Student: The target is a DUF3806 domain-containing protein from Bacillales: MLVSPNEKIIHDNCETAIEYGKSFHKNLDYSETSITEVEEILDYYSKELNPGWIKSVIRTITRRKPTTNQLQSMALIWGVYLGEVIRNHNLDRCNWYVENVFGDGEVLHLQVGSVKAFPIDKVYKRLMNGPEDNILSFYDVIKYNVLEKESHS

The starting design is a 67-residue minibinder: MSRRRRFLVFSRVRDDDGREKSFSLIVEVDESSSPPEVRVHALNGSLLLEAELDEVRFHDAEVEELE

Co-folded model of the target and the binder:
């Protein structure tokens, strides 16, 4: 059963993303270009978690791994913003829902018709795995394979 | 049991400016559903989306089934 989320969750996380963006000297305005700006922010955070080989050895001795709650909080902030960029460009087709998608708890996700996309999980993986999981490629997959199914030749 | 077939999909589109965008994806198809369900992954295995097969289009695609 699809349940709409509390709108305050969407609003507050987007406001937090915009406020944090100002600290990085970025103006997050829900444009497609702002996705590039968020990717740069996530790249910064990811490098603090996974430095180069030599730095990683030294950091492993002295660094603290961020808690799951800290990673989930960041994933919620930036993932909700990313989802709102997608939704704002497709208002008549795209909405947020909460659903027990995988059988192990409710998941806040974006849905276009019957298509389910998981921007919050994507950001989590971007932070954990690095640029292979960049959000630009995620956005492009959704844009060109779901939202614009009828390609212009 | 349920069997998911996996495909390596290389797909290309052109944006409004005529620039080519390409995708290298792993697509799992669960044919036990009607209509079939798909999961689209990045090459590293990260899940990108879950959909019914006819809700996703892979333009100008080259497809290779994986074992």
């Amino acid at each position: 059963m699809l349940v709409s989320p509390n709108e305050k969750i969407i609003h507050d996380n987007c406001e937090t993303a915009i406020e944090y963006g100002k600290s990085f000297h970025k103006n997050l305005d829900y444009s497609e270009t702002s996705i590039t700006e968020v990717e740069e922010i996530l790249d910064y955070y990811s490098k603090e978690l996974n430095p180069g080989w030599i730095k990683s050895v030294i950091r492993t001795i002295t660094r603290r791994k961020p808690t799951t709650n800290q990673l989930q909080s960041m994933a919620l902030i930036w993932g909700v913003y990313l989802g709102e960029v997608i939704r704002n460009h497709n208002l008549d087709r795209c909405n947020w829902y909460v659903e027990n998608v995988f059988g192990d708890g409710e998941v806040l996700h974006l849905q276009v018709g019957s298509v389910k996309a998981f921007p919050i999980d994507k950001v989590y993986k971007r932070l954990m795995n690095g640029p292979e999981d960049n959000i630009l490629s995620f956005y492009d997959v959704i844009k060109y394979n779901v939202l614009e199914k009828e390609s212009h030749s | 049991m349920s069997r998911r077939r996996r495909f390596l999909v290389f797909s290309r589109v052109r944006d409004d400016d005529g620039r080519e965008k390409s995708f290298s994806l792993i697509v799992e198809v669960d044919e036990s559903s009607s209509p079939p369900e798909v999961r689209v992954h990045a090459l590293n295995g990260s899940l990108l989306l879950e959909a019914e097969l006819d809700e996703v289009r892979f333009h100008d695609a080259e497809v290779e089934e994986l074992e």

Where do they meet?

Tutor: The site spans the target's strand V115 to A117, loop residues including F102, F118 and D133, and helical residues including K122, V141 and Y144. All structures and outcomes here are computed predictions, not measurements.

Student: The first round is D16->E, in a binder loop where D16 has no steady target contact. Which is predicted to bind more strongly, the variant or the start?

Tutor: The variant, which becomes the reference, our best design so far. E16 forms a salt bridge with target K143 and a hydrogen bond with Y144. Its extra reach may outweigh repulsion from nearby target E148.

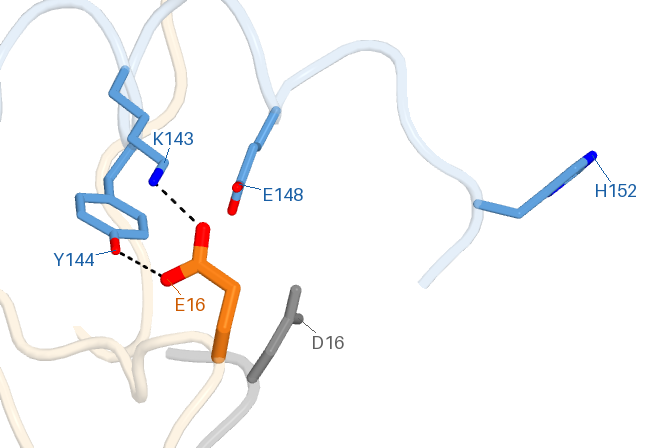
D16->E, with the old side chain gray, the new one orange, and target K143, Y144, E148 and H152 blue. In every panel, a dashed line is a polar contact in that particular model; some don't hold up in repeat predictions, and the text doesn't count them.

Student: E50, on the binder's fourth strand, pairs backbones with target K116. Does E50->Q improve or worsen predicted binding?

Tutor: It improves it and is kept. The pairing persists, and binder E52 gains a backbone hydrogen bond to target S114. Losing a charge may suit the hydrophobic surroundings.

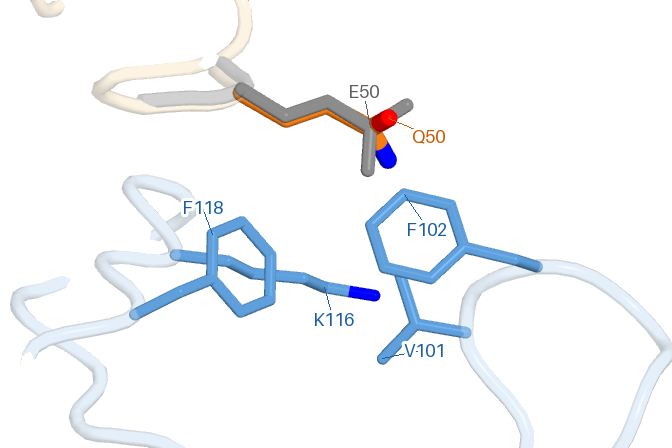
E50->Q beside target V101, F102, K116 and F118.

Student: Second-strand F23 rests against target D140, V141 and Y144. Which way does predicted affinity move with F23->L?

Tutor: Sharply downward. L23 only grazes target D140, Y144 and N145, and binder E52 loses target S114. Leucine probably cannot fill the ring's space.

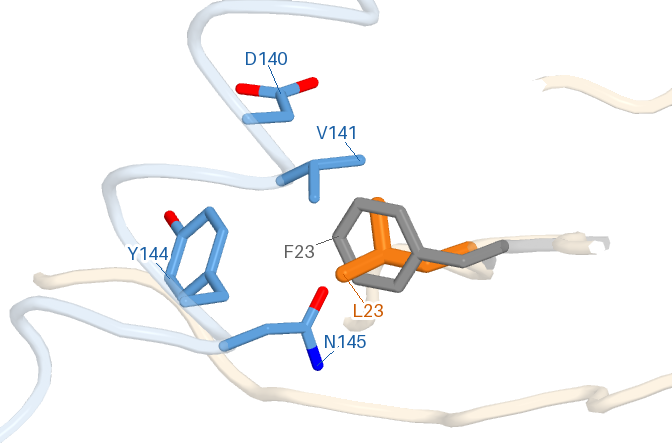
F23->L beside target D140, V141, Y144 and N145.

Student: Binder loop residue D17 has no lasting target contact. What does D17->E do to the interaction?

Tutor: Nothing notable is predicted, so the reference stays. E17 finds no steady partner either, which likely explains it.

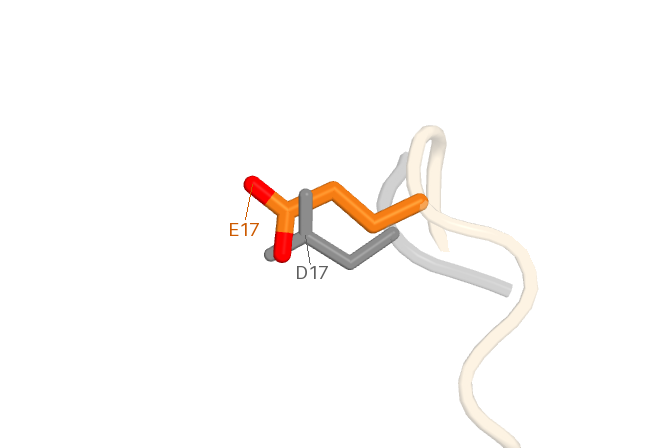
D17->E, with no target residue close enough to draw.

Student: V56, in a binder loop, touches target N145. Does V56->M enhance binding?

Tutor: No, predicted binding is greatly diminished, and the binder cannot be placed reliably. The longer methionine might crowd this spot.

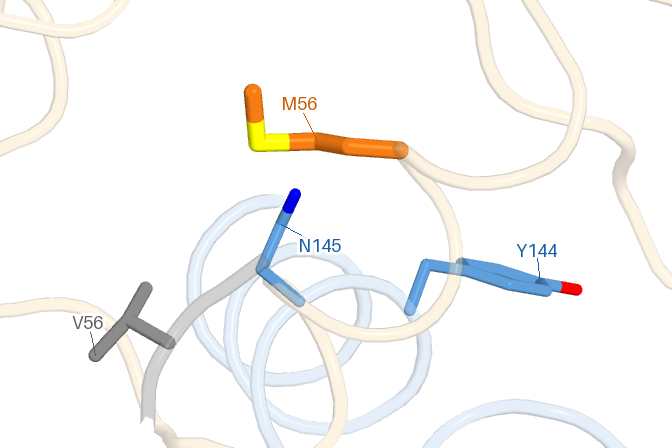
V56->M overlaid on the reference pose, near target Y144 and N145.

Student: Next is E16->L/F23->M/L49->F. In the reference, E16 now lacks a steady partner, F23 meets target D140, V141 and Y144, and fourth-strand L49 meets target V115. Which design binds more strongly?

Tutor: The reference, by a wide predicted margin. The variant's placement is uncertain. Losing the ring again is a plausible cause, but these edits cannot be separated.

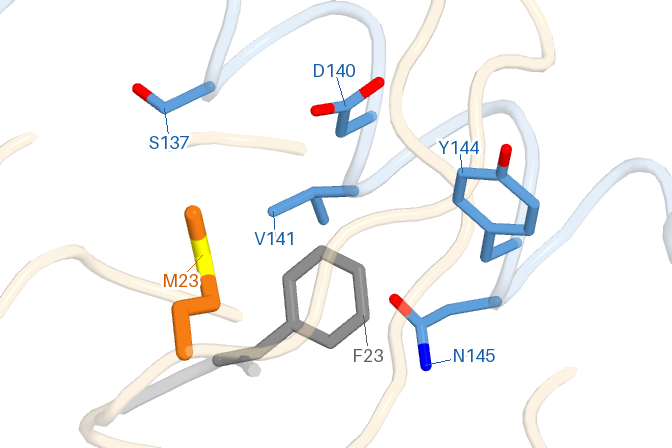
F23->M overlaid on the reference pose, near target D140, V141 and Y144.

Student: Fourth-strand E52 lies against target S114 and makes a backbone hydrogen bond to it. Is E52->M better or worse for binding?

Tutor: Much worse in the prediction, with no dependable bound arrangement. Methionine may suit this polar contact poorly.

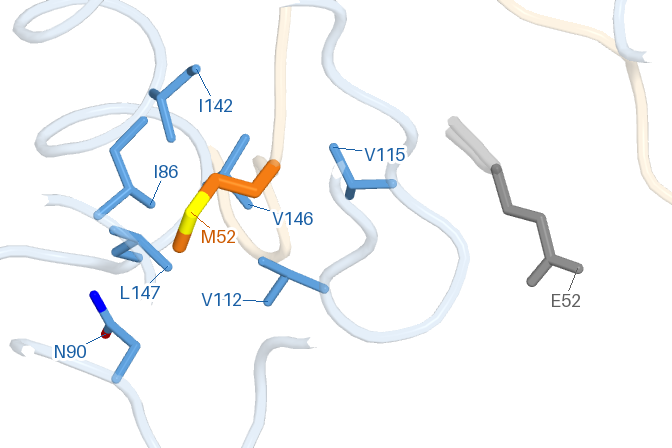
E52->M overlaid on the reference pose, with target V112, V115, I142 and L147.

Student: Binder L49 and loop residue E55 touch target V115, while E52 meets target S114. Where does L49->I/E52->L/E55->Q take affinity?

Tutor: Predicted affinity falls steeply, and the new contacts are unresolved. Replacing E52 may contribute, though no edit is isolated.

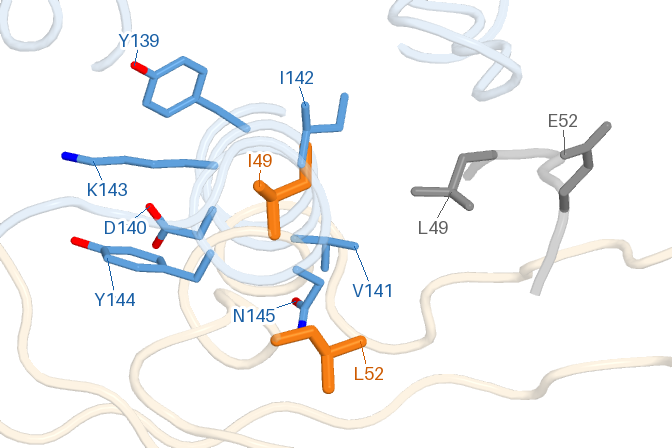
L49->I/E52->L overlaid on the reference pose, with target Y139 through N145.

Student: Binder loop residue L47 contacts target F102 and F118, Q50 pairs with target K116, and E55 touches target V115. What does L47->Q/Q50->L/E55->K do?

Tutor: It greatly loosens the modelled interaction, leaving no trustworthy pose. A polar group at the aromatic patch or the charge reversal could be responsible, but the cause stays open.

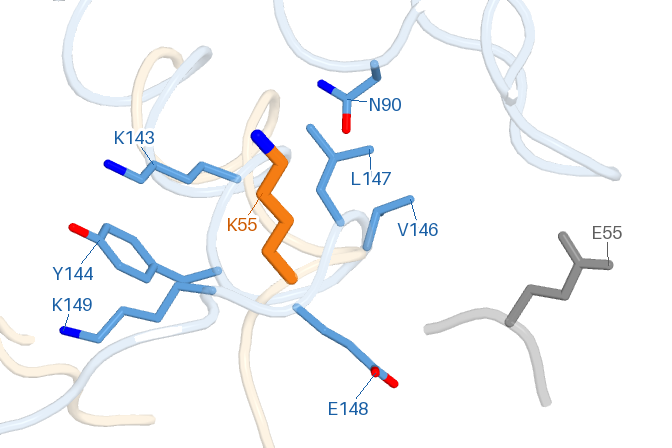
E55->K overlaid on the reference pose, with target L147, E148 and K149.

Student: Back at the binder's contact with target S114, is binding enhanced by E52->V?

Tutor: No, it is predicted to be far weaker, and the pose is unsettled. Every hydrophobic replacement so far fares badly, suggesting that glutamate's charge or polarity matters.

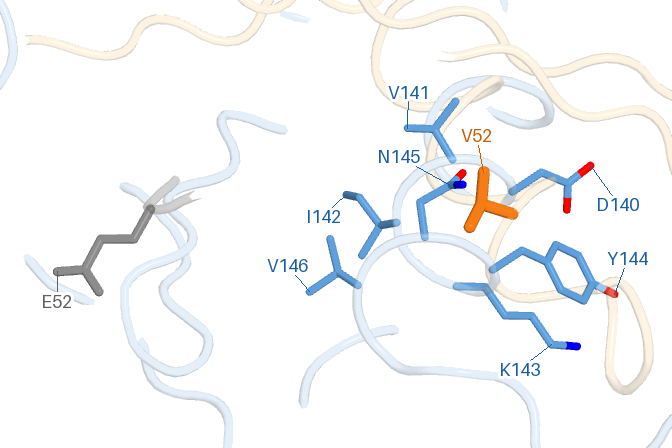
E52->V overlaid on the reference pose, with target D140 through V146.

Student: S46, in a binder loop, hydrogen-bonds to target D133. How does S46->A rank against the reference?

Tutor: The reference is expected to bind far more strongly. The variant has no clear placement, perhaps because alanine removes a polar anchor without supplying another.

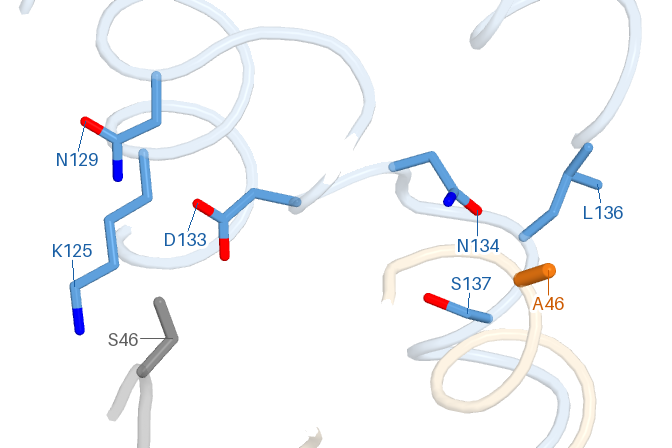
S46->A overlaid on the reference pose, near target K125, N129 and D133.

Student: Binder Q50 holds target K116 through its backbone. Does Q50->I help or hurt?

Tutor: It helps predicted binding and becomes the reference. I50 keeps that bond and nestles against target F102 and F118, while binder L49 gains target A117 and I142. Isoleucine favors strands and probably suits those rings, offsetting E52's lost contact with target S114.

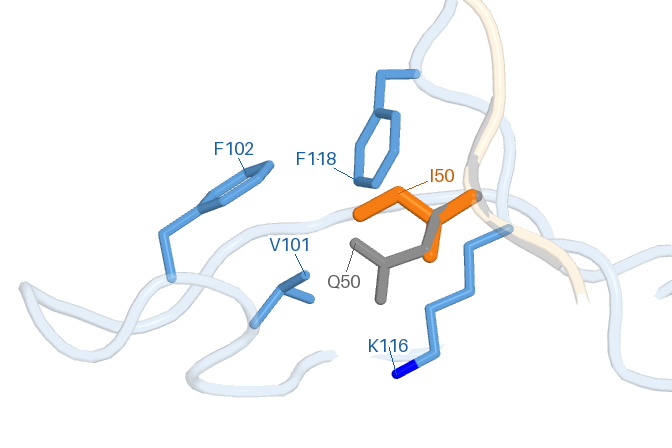
Q50->I beside target V101, F102, K116 and F118.

Student: Binder L49 now touches target V115, A117 and I142. Which way does affinity go with L49->F?

Tutor: Predicted affinity stays about level, so leucine remains. F49 also reaches target V141 and V146, but the added contacts bring no evident benefit.

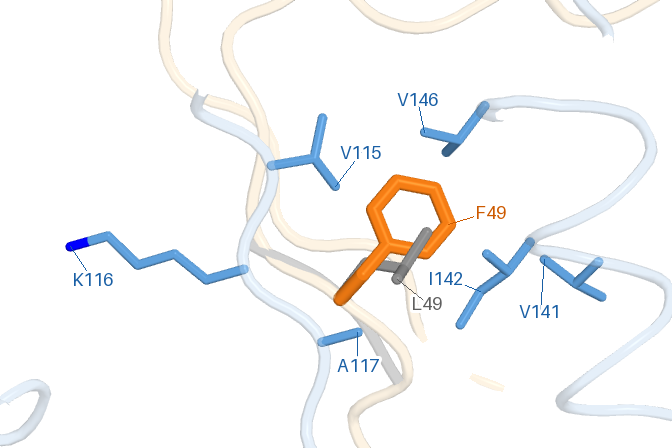
L49->F beside target V115, A117, V141, I142 and V146.

Student: H59, in a binder loop, hydrogen-bonds to target Y144's backbone and leans on K149. How does H59->D affect the interaction?

Tutor: It is predicted to loosen greatly. D59 has no steady partner, binder K21 loses target Y144, and F23 loses target V141. Aspartate may be too short, or unable to donate the hydrogen bond.

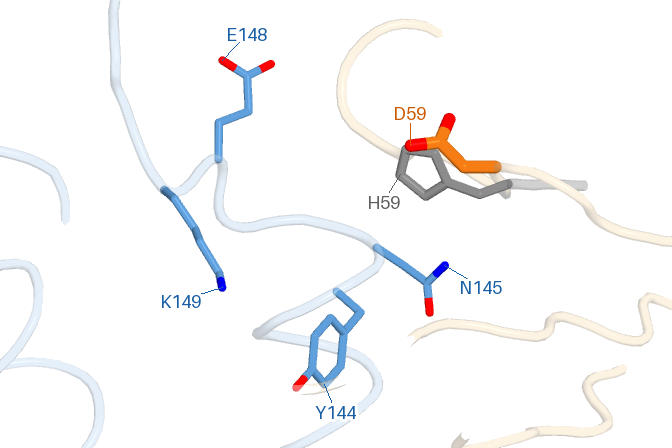
H59->D beside target Y144, N145, E148 and K149.

Student: Binder S46 bonds to target D133, E55 touches target V115, and H59 meets target Y144 and K149. Does S46->D/E55->D/H59->Y enhance binding?

Tutor: Yes, in the prediction, and all three carry forward. D46 forms a salt bridge with target K122 and touches K125. D55 hydrogen-bonds to target S114 and pairs backbones with L147. Y59 merely brushes target Y144 and L147, and L49 loses target A117 and I142. The new polar bonds plausibly help, but no single edit can take credit.

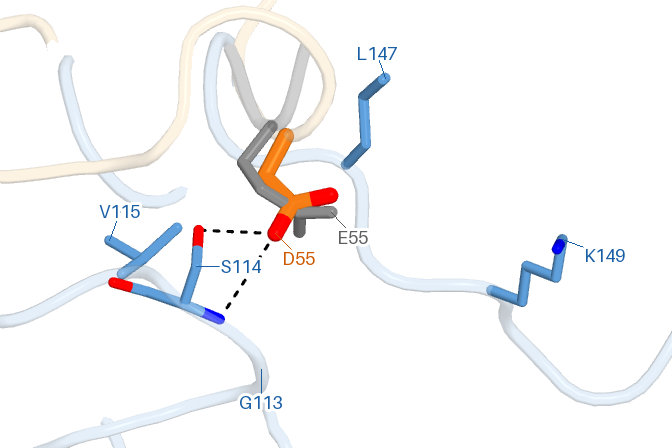
E55->D beside target S114, V115, L147 and K149.

Student: First-strand V13 sits against target Y144. Which binds more strongly, V13->E or the reference?

Tutor: The reference, by far, as predicted. The variant cannot be positioned with confidence. A carboxylate is probably a poor substitute for nonpolar contact with that ring.

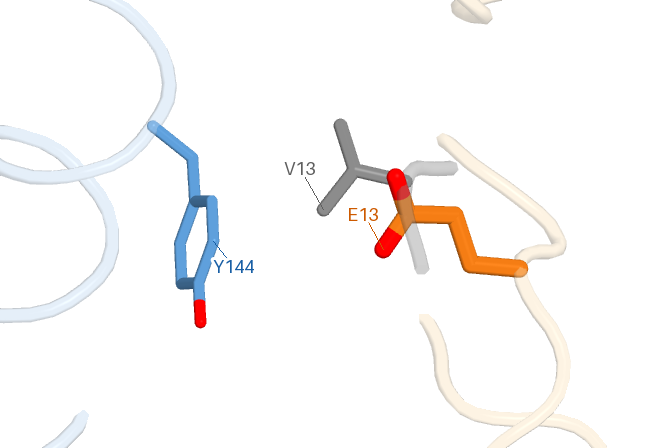
V13->E overlaid on the reference pose, near target Y144.

Student: With binder L49 now touching only target V115, does L49->F improve or worsen binding?

Tutor: It worsens predicted binding. F49 again reaches target V115, A117, V141, I142 and V146, so the contacts do not explain the decline. An edit's effect can depend on the surrounding sequence.

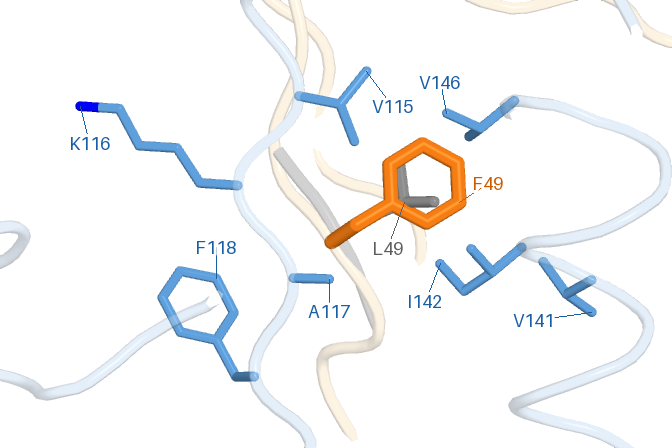
L49->F beside target V115, A117, F118, V141, I142 and V146.

Student: Which design is best overall?

Tutor: The one carrying D16->E/S46->D/E50->I/E55->D/H59->Y, which has a confidently modelled interface and is predicted to bind far better than the start: MSRRRRFLVFSRVRDEDGREKSFSLIVEVDESSSPPEVRVHALNGDLLLIAELDDVRFYDAEVEELE

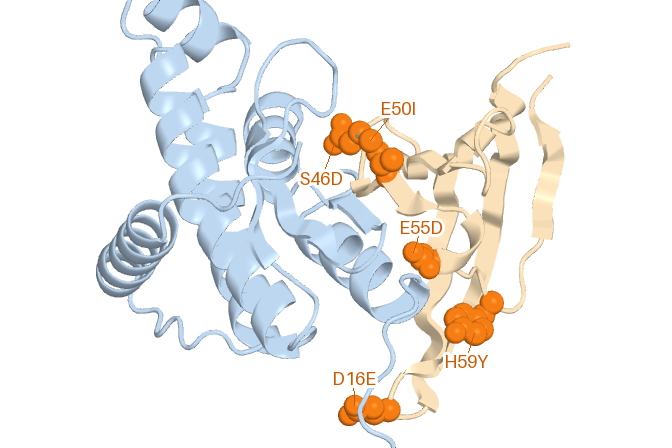
The final complex, with the target pale blue, the binder pale orange, and side chains differing from the start as orange spheres.

Student: What does this target want from a binder?

Tutor: The predictions favor a strand that pairs with target K116, with hydrophobic L47 and I50 covering target F102 and F118. Binder L48, never varied, lies against target K122, F138 and V141. Around target Y144, they favor aromatic F23 and small, nonpolar V13, alongside K21's salt bridge to target D140.

Polar binder residues complete the interface: D46 by target K122, and E52 and D55 by target S114, though the two aspartates are supported only together with Y59. Binder E16 is also favored, although its contacts do not persist.

The predictions argue against losing the ring at binder position 23, acids at 13 or 59, alanine at 46, hydrophobic residues at 52 and methionine at 56. At 49, leucine suffices, since phenylalanine touches more of the target without improving predicted binding.